User: The target is an N-acetyltransferase domain-containing protein: MSMMSIRAATPRDREAIRLVEEHAFGQQAEAGLVDALVTGGDAVVELVADEDGQVVGHILFSRLFVQNGGKSFPAVALAPLAVEPSFHGTGIGGALIREAHIRLKDAGETLAMVLGDPAYYGRFGYNHTRAENFESEYQGEALQALAWGEAPEAGKLVYASAFTALAA
The starting minibinder is: SEKRRKEEELERKQKELSDVLQEIARKHPGSPLPENAGFNEFYYYAILARAKNAGDQELIDRAEALYEETKRLFEEVRNM

Backbone model:
Amino acid sequence: MSMMSIRAATPRDREAIRLVEEHAFGQQAEAGLVDALVTGGDAVVELVADEDGQVVGHILFSRLFVQNGGKSFPAVALAPLAVEPSFHGTGIGGALIREAHIRLKDAGETLAMVLGDPAYYGRFGYNHTRAENFESEYQGEALQALAWGEAPEAGKLVYASAFTALAA
Amino acid sequence: SEKRRKEEELERKQKELSDVLQEIARKHPGSPLPENAGFNEFYYYAILARAKNAGDQELIDRAEALYEETKRLFEEVRNM
Repeated sequence: MSMMSIRAATPRDREAIRLVEEHAFGQQAEAGLVDALVTGGDAVVELVADEDGQVVGHILFSRLFVQNGGKSFPAVALAPLAVEPSFHGTGIGGALIREAHIRLKDAGETLAMVLGDPAYYGRFGYNHTRAENFESEYQGEALQALAWGEAPEAGKLVYASAFTALAA
Repeated sequence: SEKRRKEEELERKQKELSDVLQEIARKHPGSPLPENAGFNEFYYYAILARAKNAGDQELIDRAEALYEETKRLFEEVRNM
């Protein structure tokens, strides 16, 4: 019987994570971003979906800050989310998101950002209205937020440097 | 073969999308982004936001059409 579980990524998972990212996106940029975020110490929650010992899904939440006046508030950014194409439509992506949210809440995180398809991420509570007053060059309908507790509604979003110093 | 033809079509559309995203990035500067950011959700929306904030409707329309076509082709090839 096939066993599917969602668990924290380990150092032994690095090559498998790279493969699922490359398979899901058809290119190497996302795997490179993941490597840079992990190496830079910016990974807050990183999970894999494990099917009978094989990594078939991956999600990463990285450190992000909301700067408002002289204050800096820690938040997280969802990127990337990858599922092996042969496992699409099986609910793995949603399971990764929901489990990551549980772990983030348990760790005391209160604000998550995503830049992606609102029709998809809206299913998990993300919405643009919660993000509309953040200052970001990524501002627009695809910039979405989800809050689980007290968190700023405005300020400048500062993403981990890997997002802007790419693959150099 | 039909699969190889679709793979070549996908590659062409990925390059067209990348070219449009690079045009947006050059015309509407922002933070550095990868030169070969193909089908990538974060970078697509990040670069598209520059065009939207500038009101560059022509580039918005081209990027959105190519993104949707690339997604459709990607799923087709993966299912063949």
All structures and binding outcomes here are computed, not measured.

Binder Phe42 packs against target Leu115, Tyr138, Tyr159 and Phe163. Would p.Phe42Ile likely compromise the binder's hold?

Reply: Yes, severely, in the prediction. The mutant has no reliable docked position. Isoleucine is probably too small to fill this largely aromatic pocket.

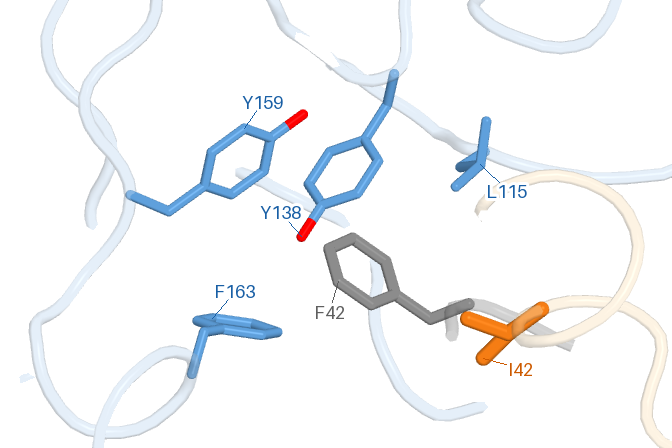
The p.Phe42Ile site by target Leu115, Tyr138, Tyr159 and Phe163, with the old side chain gray, the new orange and target residues blue. Each close-up shows one of several predicted models, with close polar atoms joined by dashes; only those that persist from model to model count as bonds in the text.

User: Binder Tyr43 grazes target Leu33, Ala162 and Phe163, while binder Arg50 salt-bridges target Glu137. Does p.Tyr43Ile with p.Arg50Tyr bind more tightly than the incumbent, our starting design?

Reply: No, predicted binding is weaker. Ile43 makes no lasting contact, and Tyr50 rests against target Glu137 and Tyr138. Losing the charge pair may hurt, but either replacement could be responsible.

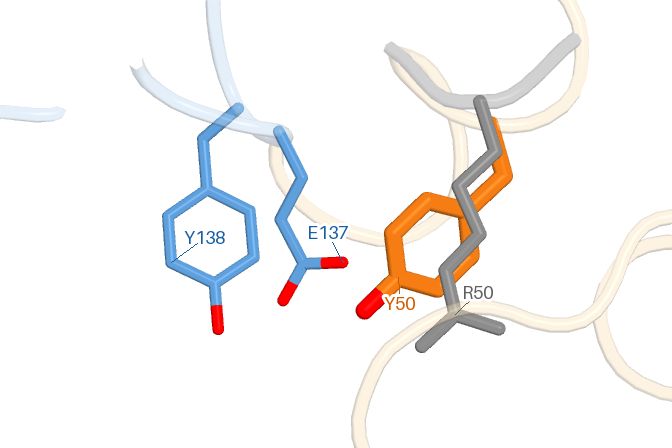
The p.Arg50Tyr site by target Glu137 and Tyr138.

User: Binder Tyr45 lies against target Leu115, Gly116, Asp117 and Ala142. If we make p.Tyr45Phe, do we lose affinity?

Reply: Yes, predicted affinity falls. Phe45 keeps the same partners, but binder Glu41 now sits near the like-charged target Asp117. The hydroxyl may suit this partly polar patch.

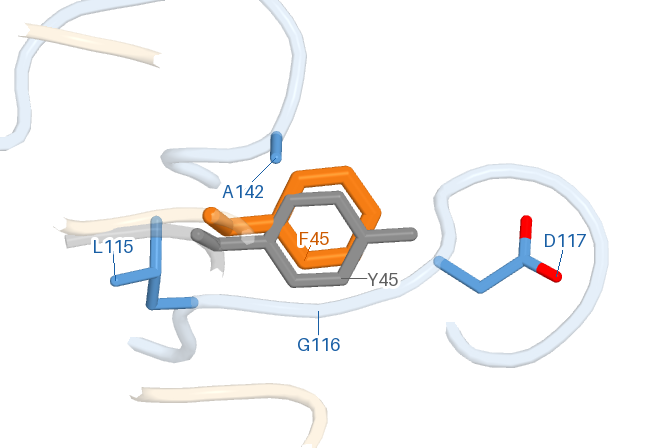
The p.Tyr45Phe site by target Leu115, Gly116, Asp117 and Ala142.

User: Binder Glu41 touches target Gly116 and hydrogen-bonds to Tyr121 and the Asp117 backbone. Quick question: does p.Glu41Ile improve binding?

Reply: No, it is predicted to bind far worse, without a trustworthy pose. Isoleucine cannot accept those hydrogen bonds, which probably anchor this end of the binder's second helix.

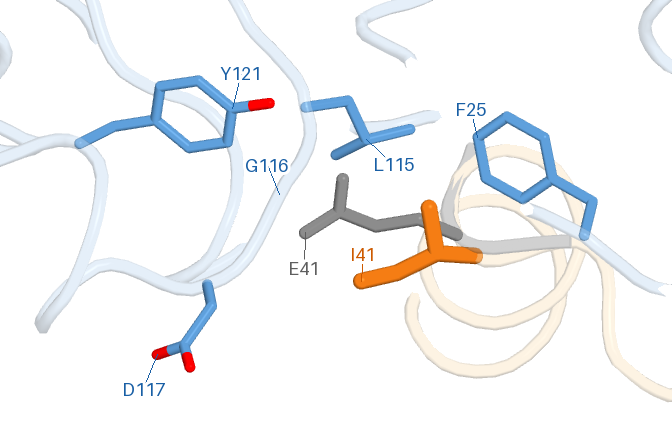
The p.Glu41Ile site by target Gly116, Asp117 and Tyr121.

User: Take binder Tyr43, skimming target Leu33, Ala162 and Phe163, and binder Tyr45, on target Leu115, Gly116, Asp117 and Ala142. Would swapping the incumbent for p.Tyr43Trp with p.Tyr45Gln improve our hit?

Reply: No, it is a large predicted setback. Trp43 packs against target Leu33, while Gln45 retains only Leu115 and Ala142. Losing the broad ring at 45 is a plausible cause, though the effects cannot be separated.

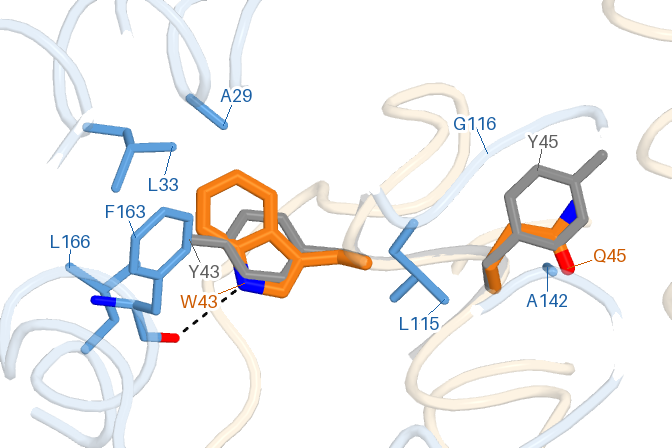
The p.Tyr43Trp and p.Tyr45Gln sites by target Leu33, Leu115, Ala142 and Phe163.

User: Would p.Arg50Gln alone, at the binder's salt bridge to target Glu137, likely compromise the hold?

Reply: Yes, the predicted hold is far weaker, and the binding pose becomes uncertain. Glutamine is shorter and neutral, suggesting that arginine's reach or charge matters here.

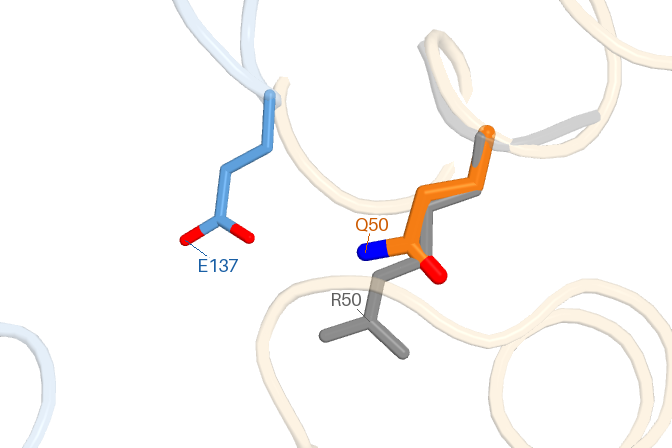
The p.Arg50Gln site by target Glu137.

User: Binder Phe42 occupies the aromatic pocket, and Phe74, in the third helix, covers target Ala24, Phe25 and Gly26. Does p.Phe42Arg with p.Phe74Leu bind more tightly?

Reply: No, modelled binding is much weaker. Arg42 keeps target Leu115 and Phe163 but loses Tyr138 and Tyr159, and Leu74 finds no stable partner. A charge in that hydrophobic pocket is probably costly, although both replacements may contribute.

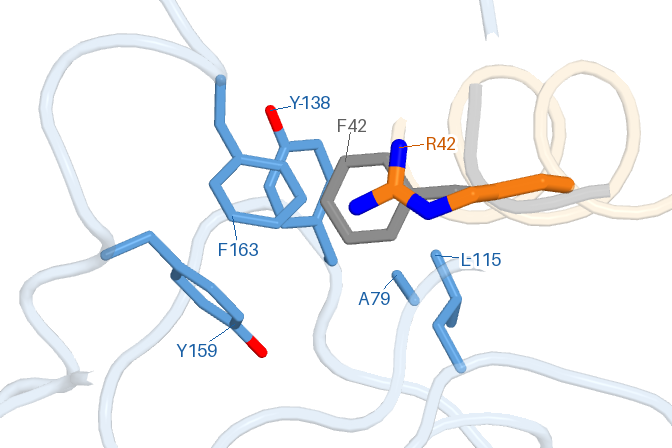
The p.Phe42Arg site by target Leu115, Tyr138, Tyr159 and Phe163.

User: Binder Phe74 meets target Ala24, Phe25 and Gly26, and binder Arg78 touches target Pro85. If we make p.Phe74Ala and p.Arg78Phe, do we lose affinity?

Reply: No, we gain predicted affinity, and this mutant becomes the incumbent. Ala74 has no persistent contact, but Phe78 packs against target Pro85 and Ser86. Binder Phe42 also reaches target Ala79, and binder Gln14 hydrogen-bonds to the target's Phe25 backbone. Aromatic rings stack well on proline, which may help, but this comparison credits only the pair.

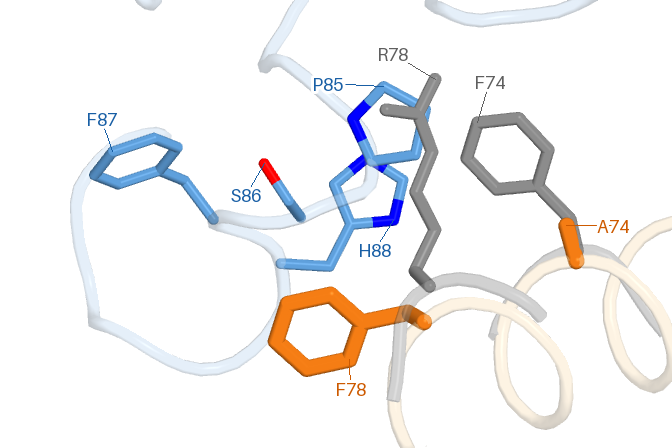
The p.Phe74Ala and p.Arg78Phe sites by target Pro85 and Ser86, with the old binder laid onto the new pose.

User: In this incumbent, the binder's loop residue Asn40 just brushes target Phe25. Does p.Asn40Gly make it bind better?

Reply: Yes, predicted binding goes up, so we carry it forward. Gly40 lightly touches target Phe25, Gln27 and Glu30, and binder Phe39 gains packing against target Gln27, though some contacts elsewhere disappear. Glycine's flexibility may let the loop settle against the target.

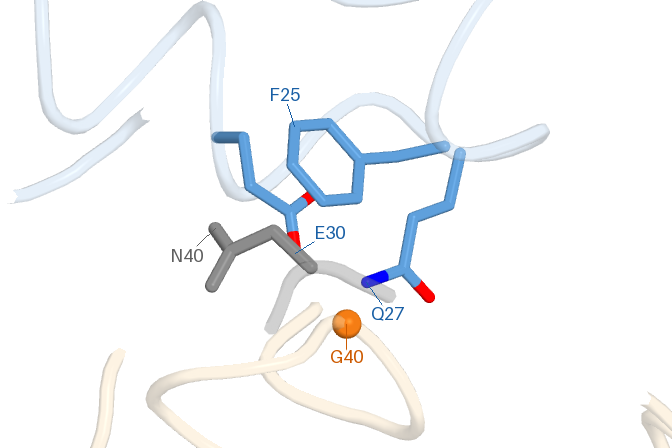
The p.Asn40Gly site by target Phe25, Gln27 and Glu30.

User: Binder Ser31, also in a loop, hydrogen-bonds to target Glu137 through both backbone and side chain, and touches Thr164. Would switching to p.Ser31Val improve our hit?

Reply: No, it is a predicted setback. Val31 keeps the backbone bond and packs against both residues, but lacks the hydroxyl that probably suits the carboxylate.

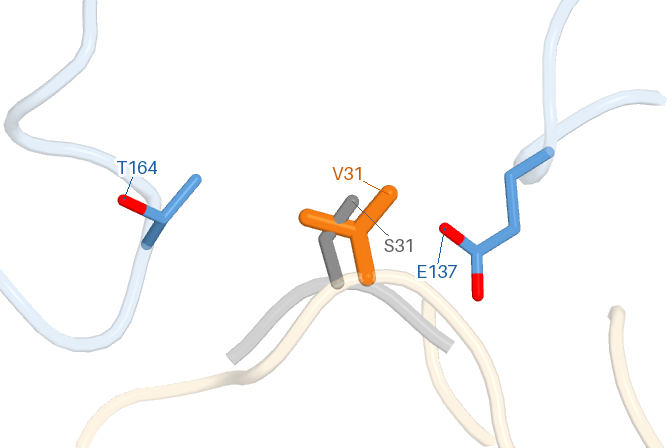
The p.Ser31Val site by target Glu137 and Thr164.

User: Binder Ala74 has no consistent target contact. Would p.Ala74Phe likely compromise the hold?

Reply: Unlikely; the predicted hold stays about the same, and the incumbent keeps Ala74. The restored ring meets target Ala24 and Pro85, while binder Tyr43 loses a hydrogen bond to the target's Phe163 backbone. Bulk at 74 seems optional, hinting that Phe78 drives the earlier paired gain.

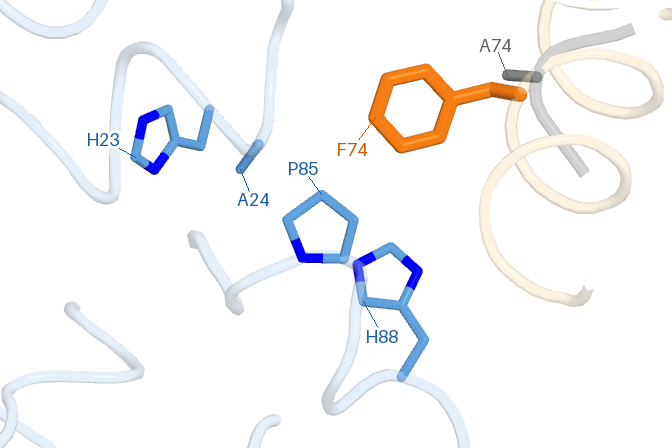
The p.Ala74Phe site by target Ala24 and Pro85.

User: Binder Gln14, in the first helix, now has no steady partner on the target. Does p.Gln14Met bind more tightly than the incumbent?

Reply: Yes, it is predicted to bind more tightly and becomes the incumbent. Met14 makes no lasting target contact either, so direct contacts don't explain the gain. It may act through the binder's loop: Phe39 shifts from target Gln27 to Phe25, and Gly40 forms a backbone-to-backbone bond with target Gly26. Binder Glu41 trades its bond to target Asp117 for a backbone bond to Gln27.

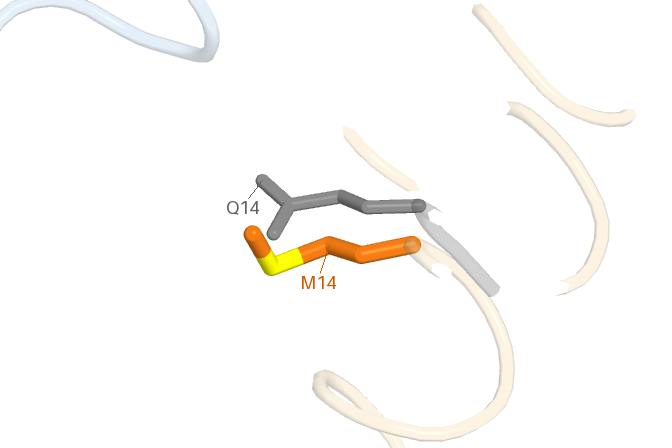
The p.Gln14Met site, with no target residue close enough to draw.

User: The binder's loop residue Ala37 grazes target Ala29. If we make p.Ala37Val, do we lose affinity?

Reply: Yes, computed affinity falls. Val37 only skims target Gln27 and Ala29. The loop gains backbone bonds to Gln27, but binder Phe39 and Gly40 lose their contacts with target Gly26. The branched side chain may distort the loop.

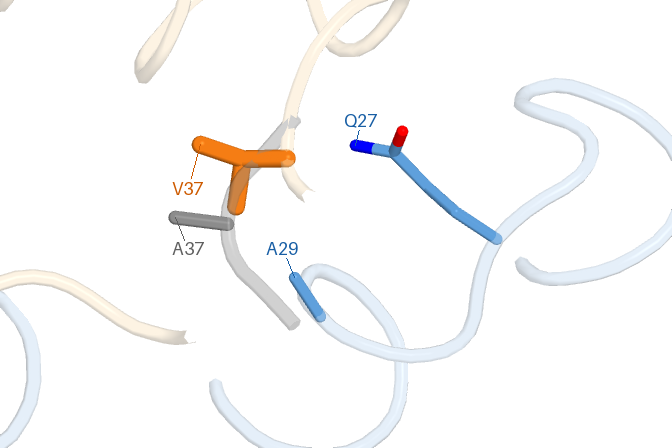
The p.Ala37Val site by target Gln27 and Ala29.

User: Binder Glu41 now packs against target Gly116 and Tyr121, hydrogen-bonds to Tyr121, and uses its backbone to bond to Gln27. Does p.Glu41Arg bind better?

Reply: No, it binds far worse in the model. Arg41 gives up those partners for hydrogen bonds to target Glu30 and the Leu81 backbone. Like isoleucine, arginine presumably cannot stand in for a hydrogen-bond acceptor.

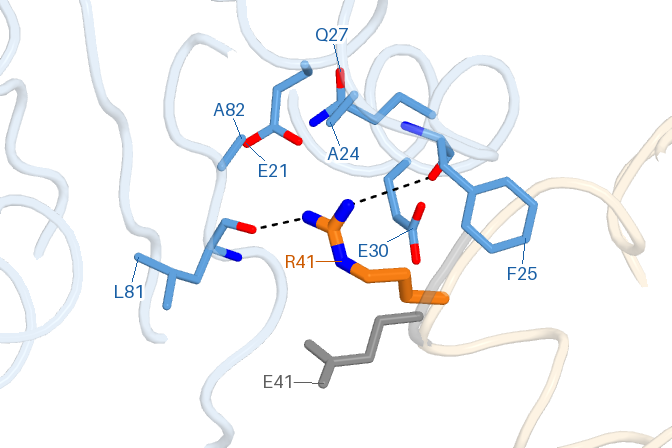
The p.Glu41Arg site by target Gln27, Glu30 and Leu81.

User: Binder Ala46 sits against target Tyr138. Would swapping in p.Ala46Lys improve our hit?

Reply: No, it is a major predicted setback. Lys46 still touches Tyr138 and bonds to the target's Phe163 backbone, but binder Phe39 leaves target Phe25 and Gly26. A long, charged side chain probably crowds this spot and shifts the binder.

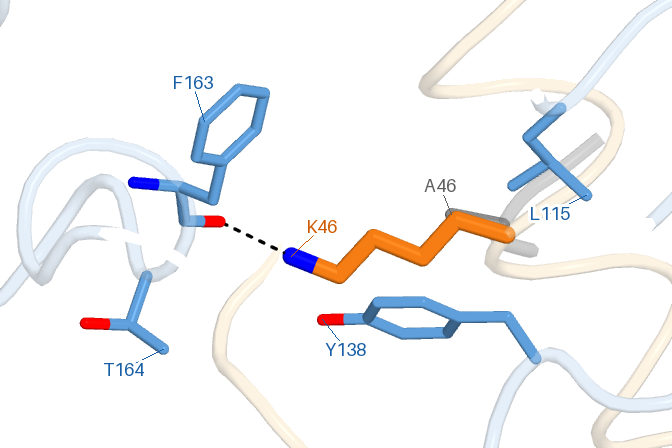
The p.Ala46Lys site by target Tyr138 and Phe163.

User: Binder Arg50 now only lightly touches target Glu137. Would p.Arg50Pro likely compromise the hold?

Reply: Yes, the predicted loss is large. Pro50 makes no stable contact, and the backbone bonds from binder Ser31, Gly40 and Glu41 to target Glu137, Gly26 and Gln27 vanish. Besides removing the charge, proline probably disrupts the second helix.

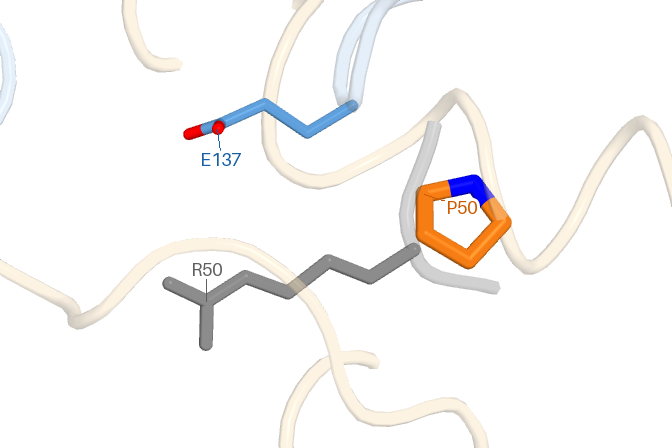
The p.Arg50Pro site by target Glu137.

User: Which design comes out best, and what does this target want?

Reply: The best carries p.Gln14Met, p.Asn40Gly, p.Phe74Ala and p.Arg78Phe. It is predicted to bind far better than the start, with a confidently modelled interface: SEKRRKEEELERKMKELSDVLQEIARKHPGSPLPENAGFGEFYYYAILARAKNAGDQELIDRAEALYEETKRLAEEVFNM

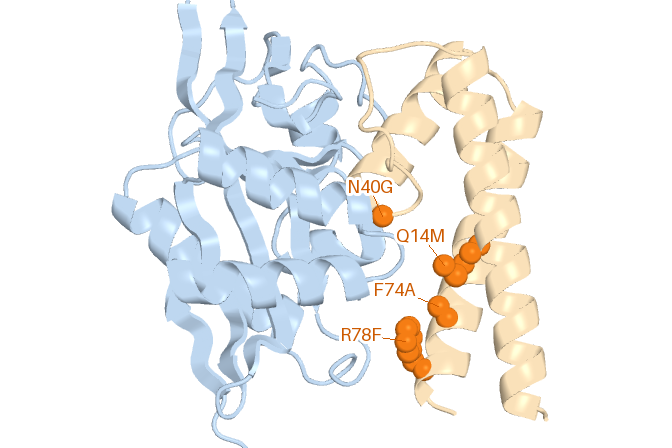
The whole final complex, with the target pale blue, the binder pale orange and side chains that differ from the start as orange spheres.

The predictions favor an interface built on the binder's second helix: a carboxylate at 41 for target Tyr121, phenylalanine at 42 among target Leu115, Tyr138 and Phe163, tyrosine at 45 across target Leu115, Gly116 and Asp117, a small residue at 46 against target Tyr138, and arginine at 50 near target Glu137.

Around that core, they favor serine at 31 for target Glu137, and alanine at 37 and glycine at 40 in the loop that meets target Phe25 and Gly26. Methionine at 14 seems to help indirectly. Phenylalanine at 78 probably suits target Pro85, while 74 accepts alanine or phenylalanine.

They disfavor losing the hydrogen-bonding groups at 31, 41 or 45, removing the ring at 42, adding bulk at 37 or 46, and putting glutamine or proline at 50.